User: Which surface of the target, a DUF6922 domain-containing protein from unclassified Candidatus Rokubacteria, does this nanobody cover?

Target: MTPACYHALSVSLPATLHPLFWDCQPEDLDPEAHAPFILERVLEYGTLAGARWALGTYGPDRVAVFLRTRGTRTLSRKTLAFWTLLLGLEDEACFEKSSLDHSRRFWNY

Starting nanobody: QVQLVESGGGLVQAGGSLRLSCAASGFTVSKADMYWYRQAPGKEREWVAAIFKFGSDTEYADSVKGRFTISRDNAKNTVYLQMNSLKPEDTAVYYCYVWLGRKYWGQGTQVTVSA

A model of the two together, with the target as the first chain:
Amino acid sequence: MTPACYHALSVSLPATLHPLFWDCQPEDLDPEAHAPFILERVLEYGTLAGARWALGTYGPDRVAVFLRTRGTRTLSRKTLAFWTLLLGLEDEACFEKSSLDHSRRFWNY
Amino acid sequence: QVQLVESGGGLVQAGGSLRLSCAASGFTVSKADMYWYRQAPGKEREWVAAIFKFGSDTEYADSVKGRFTISRDNAKNTVYLQMNSLKPEDTAVYYCYVWLGRKYWGQGTQVTVSA
């Protein structure tokens, strides 16, 4: 018998997080299939409870991969700084000011 | 007990290819997020690639995207890193990594890319 049905993988998005997903049906979100989108919203706009849920659901290493990839392009600088400090990633090259400034090459504030 | 054993490193000329293997024991690779890291002399360890559990997606550092491919063979409980179009800056010790309530690292395998 092949293991791994999607029911064994189904972790529903808590209802307390649904307001973060104003542009879709939150009940249709699958935390595994839609992980980058969910992480973007929860890390940027979520409360501390949302942050705890994300870390518990994905683990710190998967959140770190998100920060290194999509997160460097989509999260606000304040949010990225908070999460990189929290996870101990602040010295990595992709989070250095020069790397982030390349994507925002026009002006620094 | 959890163990990761890397192999497949070696000396290769720029433009060449290598395939690294990470044989895992003590857990099932398809049920864990698996990672490759590397550390060049005098530099901090940096993330290279990830393959997510349950047949999930892969992700790559920008410096290797398009050249490296992470994969796994569940029957052999092994994760691979196929490295193509190698450059001298890819020279490093490559580590397999998993977090299962604590951090587990392999011993590393040396990759040296000559100009």
């Amino acid at each position: 018998m092949t293991p791994a049905c999607y029911h064994a993988l189904s972790v529903s998005l808590p209802a307390t997080l649904h307001p973060l997903f104003w542009d879709c049906q939150p009940e249709d979100l699958d935390p595994e299939a839609h992980a980058p989108f969910i992480l973007e919203r929860v890390l940027e706009y979520g409360t501390l409870a949302g942050a705890r849920w994300a870390l518990g659901t994905y683990g710190p290493d998967r959140v770190a991969v998100f920060l290194r990839t999509r997160g460097t392009r989509t999260l606000s600088r304040k949010t990225l700084a908070f999460w990189t400090l929290l996870l101990g990633l602040e010295d990595e090259a992709c989070f250095e000011k020069s790397s982030l400034d390349h994507s925002r090459r026009f002006w620094n504030y | 007990q959890v163990q990761l054993v890397e192999s497949g490193g070696g000396l290769v000329q720029a433009g060449g290819s290598l395939r690294l293997s990470c044989a895992a024991s003590g857990f099932t690779v398809s049920k864990a997020d698996m990672y490759w890291y590397r550390q060049a002399p005098g530099k901090e360890r940096e993330w290279v690639a990830a393959i997510f559990k349950f047949g999930s997606d892969t992700e790559y550092a920008d410096s290797v995207k398009g050249r490296f491919t992470i994969s796994r063979d569940n029957a052999k409980n092994t994760v691979y890193l196929q490295m193509n179009s190698l450059k001298p800056e890819d020279t490093a010790v490559y580590y397999c990594y998993v977090w299962l309530g604590r951090k587990y690292w392999g011993q590393g395998t040396q990759v040296t890319v000559s100009a």

Model: It covers a mostly helical patch that includes target D61, R62, V65, R68 and T69. Numbering runs sequentially along each chain rather than following an antibody scheme. All structures and binding effects here are computed, and only experiments could confirm them.

User: Each candidate alters the template, the best nanobody so far. What does L100Q in CDR3 do?

Model: L100Q is expected to enhance affinity and becomes the template. Neither side chain keeps contact with the target, so the interface offers no explanation.

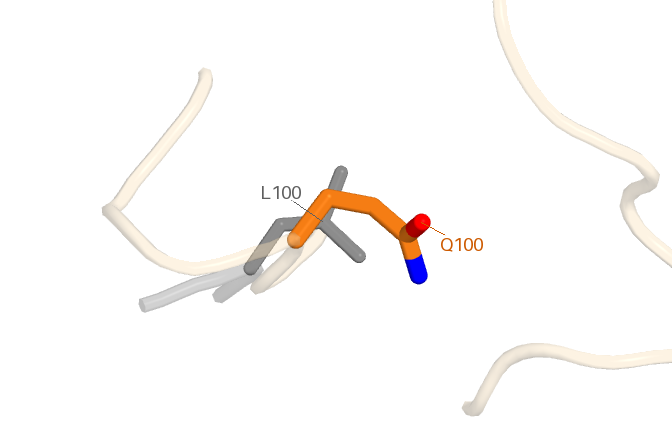
L100Q has no target residue near enough to draw; close-ups show old side chains in gray, new ones in orange and target residues in blue. Throughout, dashed lines are the polar contacts of just the one model drawn; some don't hold up in repeat predictions, and the text doesn't count them.

User: And A50S in CDR2?

Model: A50S is predicted to bind far more weakly, so alanine stays. Both residues just graze target V65. A hydroxyl may be costly beside that nonpolar side chain.

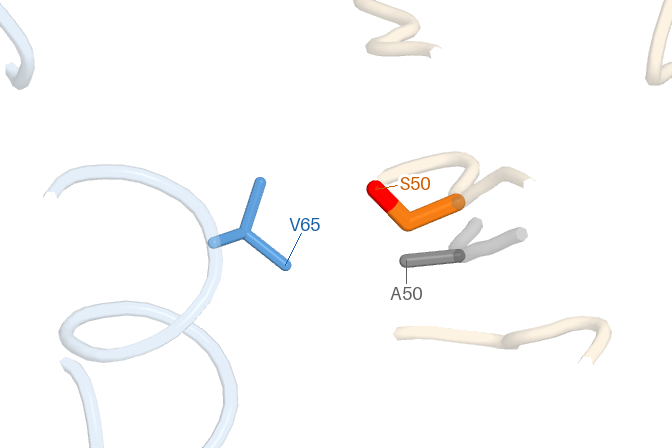
A50S beside target V65.

User: What about Y35L in CDR1?

Model: Y35L comes out behind in the prediction and is dropped. Tyrosine rests against target D61 and V65 and hydrogen-bonds to the R62 backbone, whereas leucine only brushes V65. Nanobody D57 gains a salt bridge to target R62, but that apparently cannot replace the ring's packing.

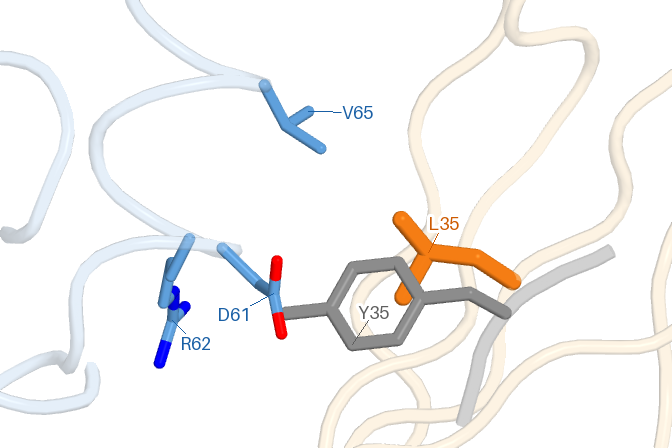
Y35L with target D61, R62 and V65.

User: How does F54G in CDR2 fare?

Model: F54G is predicted to bind more tightly and joins the template. Phenylalanine lies against target L9, while glycine makes no lasting contact. Losing a contact doesn't explain a gain, though glycine might let the loop bend more comfortably.

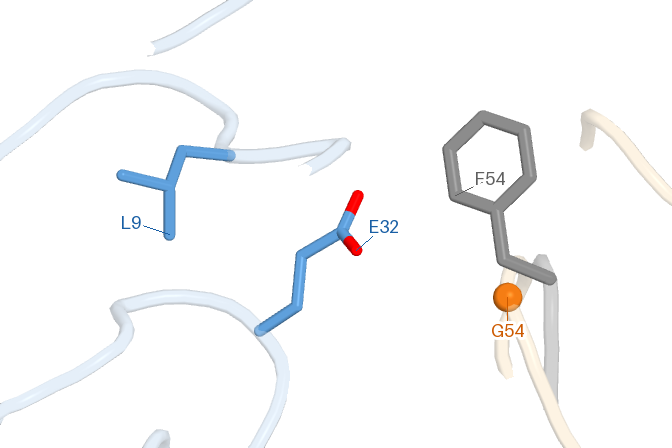
F54G with target L9 and E32.

User: What happens with Y97R in CDR3?

Model: Y97R is expected to reduce affinity, so tyrosine remains. Both side chains press against target D61, with arginine trading the hydrogen bond for a salt bridge. Nanobody Y37 also gains a hydrogen bond to D61, and nanobody W99 settles against target G59 and P60. Despite those additions, a rigid ring seems to suit this spot better than a flexible, charged chain.

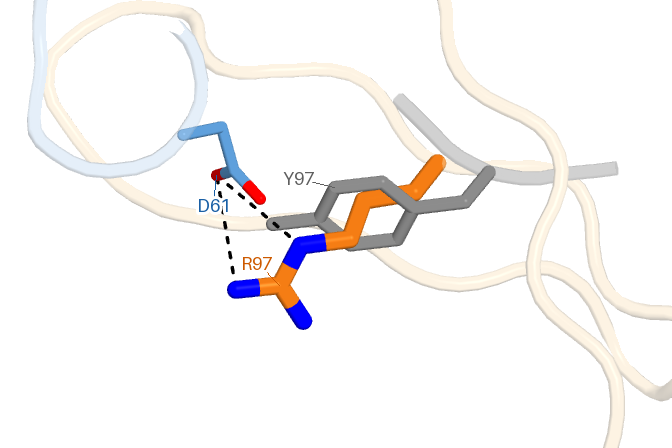
Y97R beside target D61.

User: And D57S in CDR2 together with W99N in CDR3?

Model: The pair comes out ahead in the prediction, and both changes enter the template. Position 57 skims target E32 either way, but serine removes a negative charge near that glutamate. Asparagine hydrogen-bonds to target D61, which tryptophan hardly reaches. Either change could be responsible.

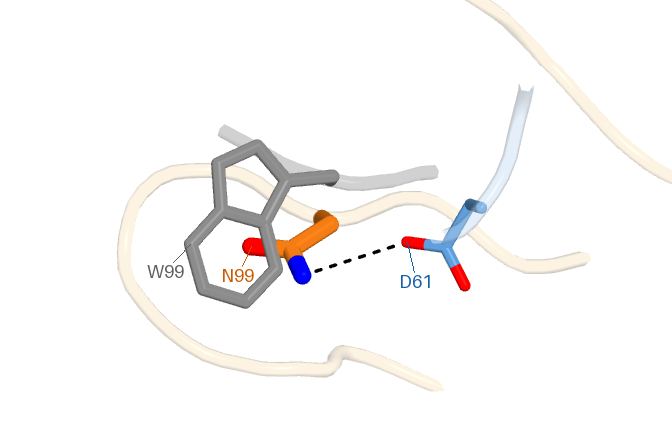
W99N beside target D61.

User: What does K31R in CDR1 do?

Model: K31R leaves predicted affinity about the same and is not kept. The positive charge is preserved, and neither residue consistently meets the target.

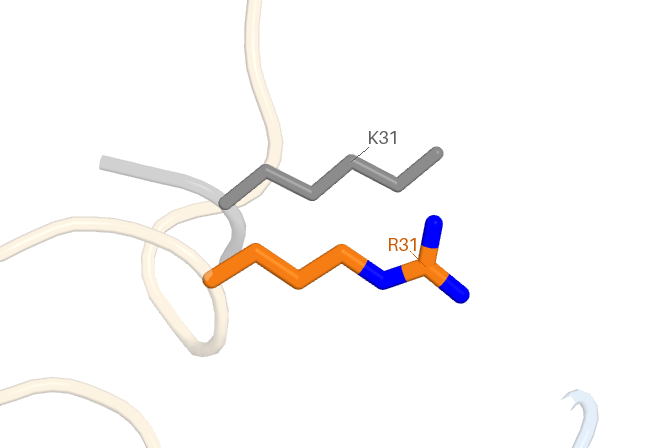
K31R, with no target residue close enough to show.

User: How about Y35S with K53R in CDR2?

Model: Together they are expected to reduce affinity greatly, and the template stands. Serine loses the tyrosine's hold on target D61, R62 and V65, and nanobody N99 loses its hydrogen bond to D61. Arginine bonds to the backbone of target T57, where lysine only grazes T57 and E32. The missing ring is a plausible cause, but this pair cannot separate the changes.

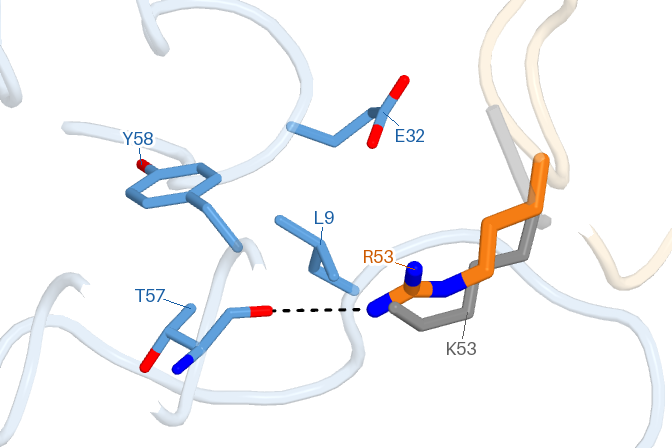
K53R with target L9, E32, T57 and Y58.

User: And N99S?

Model: N99S comes out level in the prediction, so asparagine stays. The shorter serine gives up the hydrogen bond to target D61, and nanobody K53 sits near the like-charged target R62. That bond therefore seems dispensable.

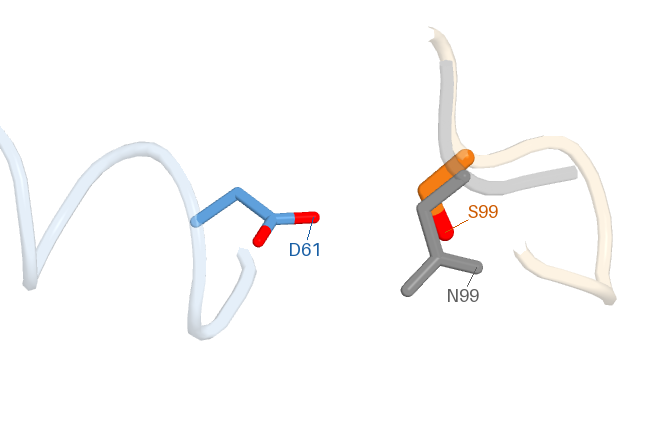
N99S beside target D61.

User: What about Y35E with S57E?

Model: This candidate falls far behind in the prediction and is set aside. It has no reliable modelled pose, so its contacts cannot be read. In the template these positions lie by target D61 and E32, respectively, so charge repulsion might add to the loss of the ring.

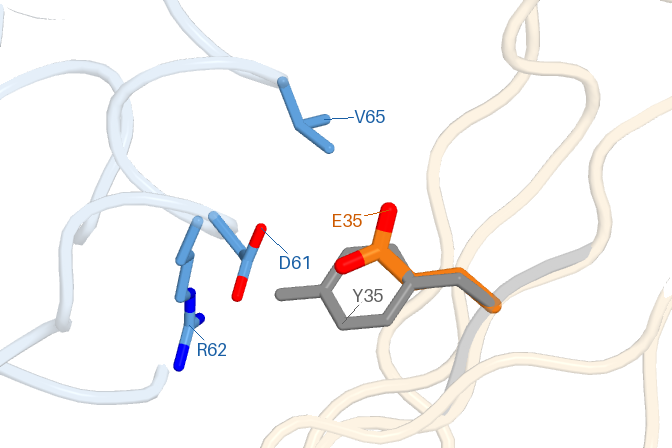
Y35E with target D61, R62 and V65, the variant laid onto the earlier design's pose.

User: How does Y35N do?

Model: Y35N is predicted to bind more weakly and is not adopted. Asparagine loses the contacts with target D61 and R62 and scarcely reaches V65. A small amide probably cannot cover the surface that the ring does.

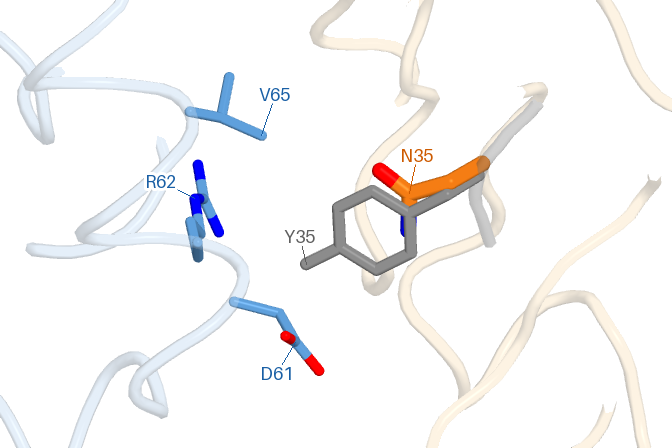
Y35N with target D61, R62 and V65.

User: And Y97F?

Model: Predicted affinity is essentially unchanged with Y97F, and the template keeps tyrosine. Phenylalanine still leans on target D61 without the hydrogen bond, while nanobody K53 comes near target R62. Alongside Y97R, this suggests that the ring matters more than its hydroxyl.

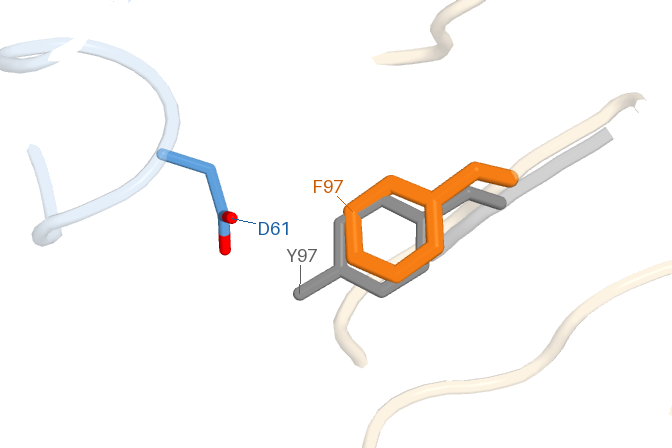
Y97F beside target D61.

User: What does Y35S do alone?

Model: Y35S is predicted to bind far more weakly and is discarded. Serine holds none of the tyrosine's contacts with target D61, R62 and V65. This change thus suffices for a large loss without K53R.

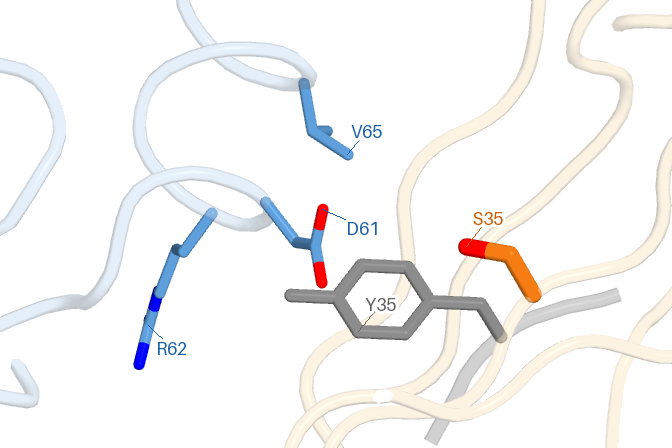
Y35S with target D61, R62 and V65.

User: What about A50L and F52Y, both in CDR2?

Model: A large drop in affinity is expected, so neither is carried forward. Leucine presses on target V65 more than alanine does, but position 52, which covers R62 and V65 as phenylalanine, keeps only R62 as tyrosine. Nanobody D33 also comes to rest against R62. Leucine may crowd the ring away from V65, though neither change is isolated.

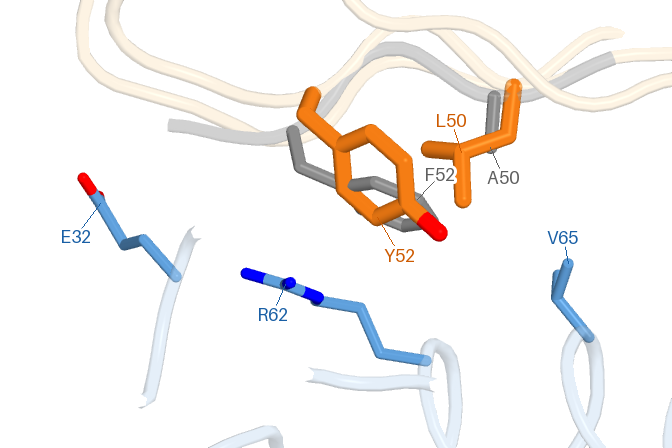
F52Y and A50L with target E32, R62 and V65.

User: And D33E in CDR1 with K53E?

Model: The prediction puts this pair behind, leaving the template as it is. Aspartate at 33 only skims target Y58 and R62, while the longer glutamate forms a salt bridge with R62. However, glutamate at 53 loses lysine's light touch on target T57 and brings a like charge beside E32, and nanobody N99 loses its bond to D61. Repulsion may outweigh the new bridge, but the changes cannot be judged separately.

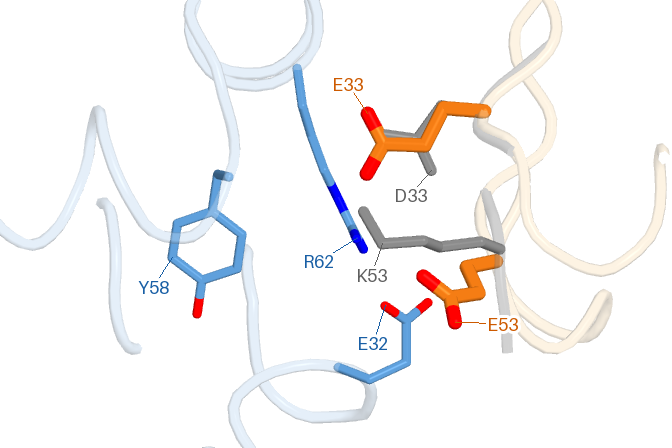
D33E and K53E with target E32, Y58 and R62, the old binder laid onto the new pose.

User: What does A32V in CDR1 do?

Model: A32V makes little difference to predicted binding, so alanine is retained. Neither residue engages the target, and nanobody K53 lying near target R62 brings no evident penalty.

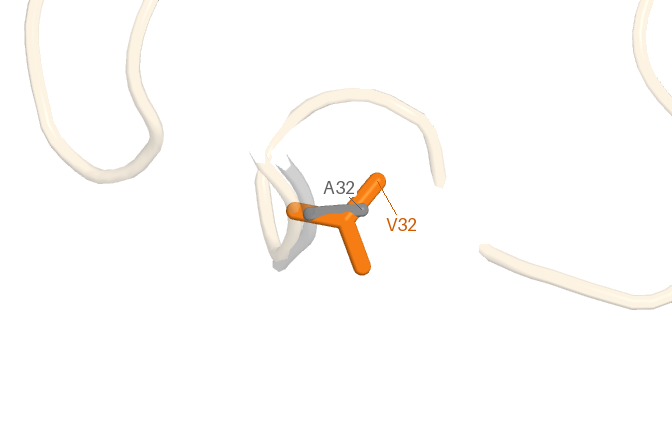
A32V, with no target residue near enough to draw.

User: How about Y35G with K53L?

Model: This candidate is predicted to bind much more weakly and is left out. Both positions lose their target contacts, and the pose shifts. Nanobody Y97 and N99 let go of target D61, nanobody D33 approaches that like charge, and nanobody Y37 hydrogen-bonds to target R68 and E92. Removing the ring may unseat the nanobody, though K53L could contribute.

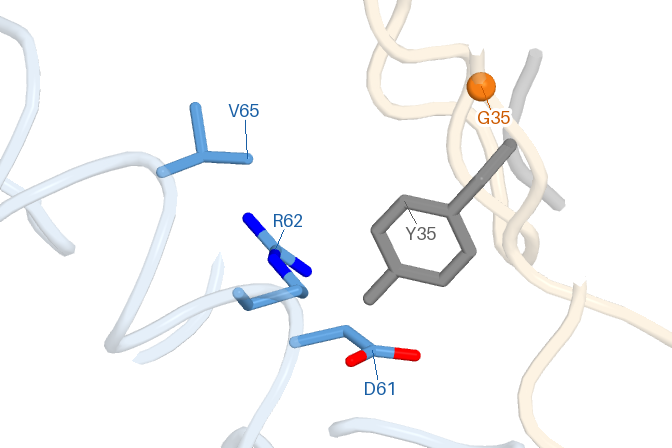
Y35G with target D61, R62 and V65.

User: And Y35F?

Model: Y35F is expected to bind about as well as the template, which keeps tyrosine. Phenylalanine still lies against target D61 and V65 but lacks the hydrogen bond to the R62 backbone. Since every nonaromatic replacement falls behind in the prediction, the ring appears to be what counts.

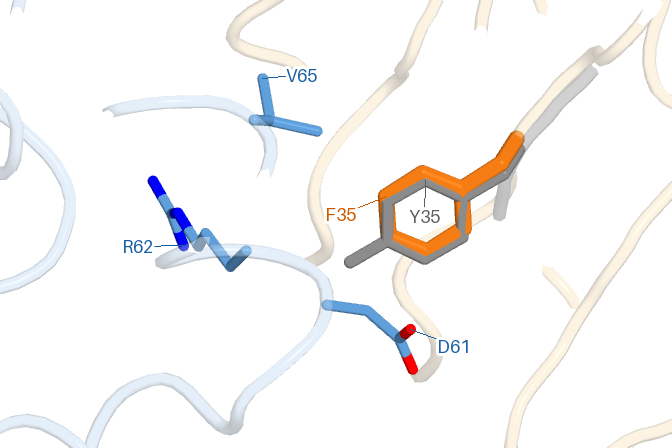
Y35F with target D61, R62 and V65.

User: Which design is best overall, and what does this target want?

Model: The best carries F54G, D57S, W99N and L100Q. It comes out far ahead of the start in the prediction, with a confidently modelled interface.

Final nanobody: QVQLVESGGGLVQAGGSLRLSCAASGFTVSKADMYWYRQAPGKEREWVAAIFKGGSSTEYADSVKGRFTISRDNAKNTVYLQMNSLKPEDTAVYYCYVNQGRKYWGQGTQVTVSA

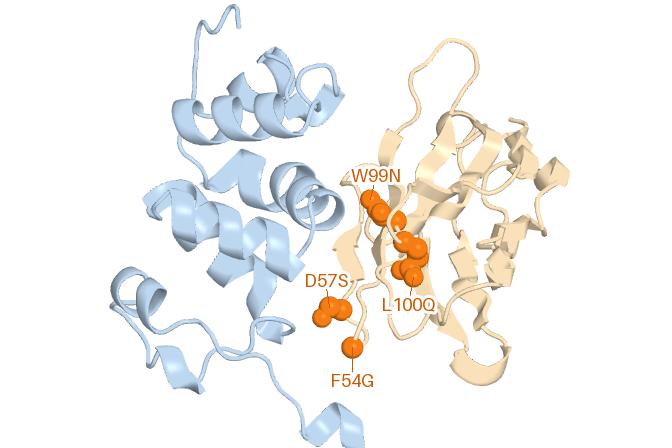
The final complex, with the target pale blue, the nanobody pale orange and side chains that differ from the start as orange spheres.

The predictions favor aromatic rings against the target's helical patch. Nanobody position 35 needs tyrosine or phenylalanine over target D61 and V65, and position 97 takes either ring against D61. Nanobody F52 covers target R62 and V65, framework W47 spans V65, R68 and T69, and E59 also meets V65, although no single change tests these three.

Around that core, the predictions favor alanine at nanobody position 50, glycine at 54 and glutamine at 100, plus serine at 57 combined with asparagine or serine at 99. They argue against nonaromatic residues at 35, serine at 50, arginine at 97 and the A50L and F52Y pair. Glutamates near target E32 or D61 are suspect too, though they appear only in paired changes. Above all, the predictions favor keeping ring packing over trading it for a new salt bridge or hydrogen bond.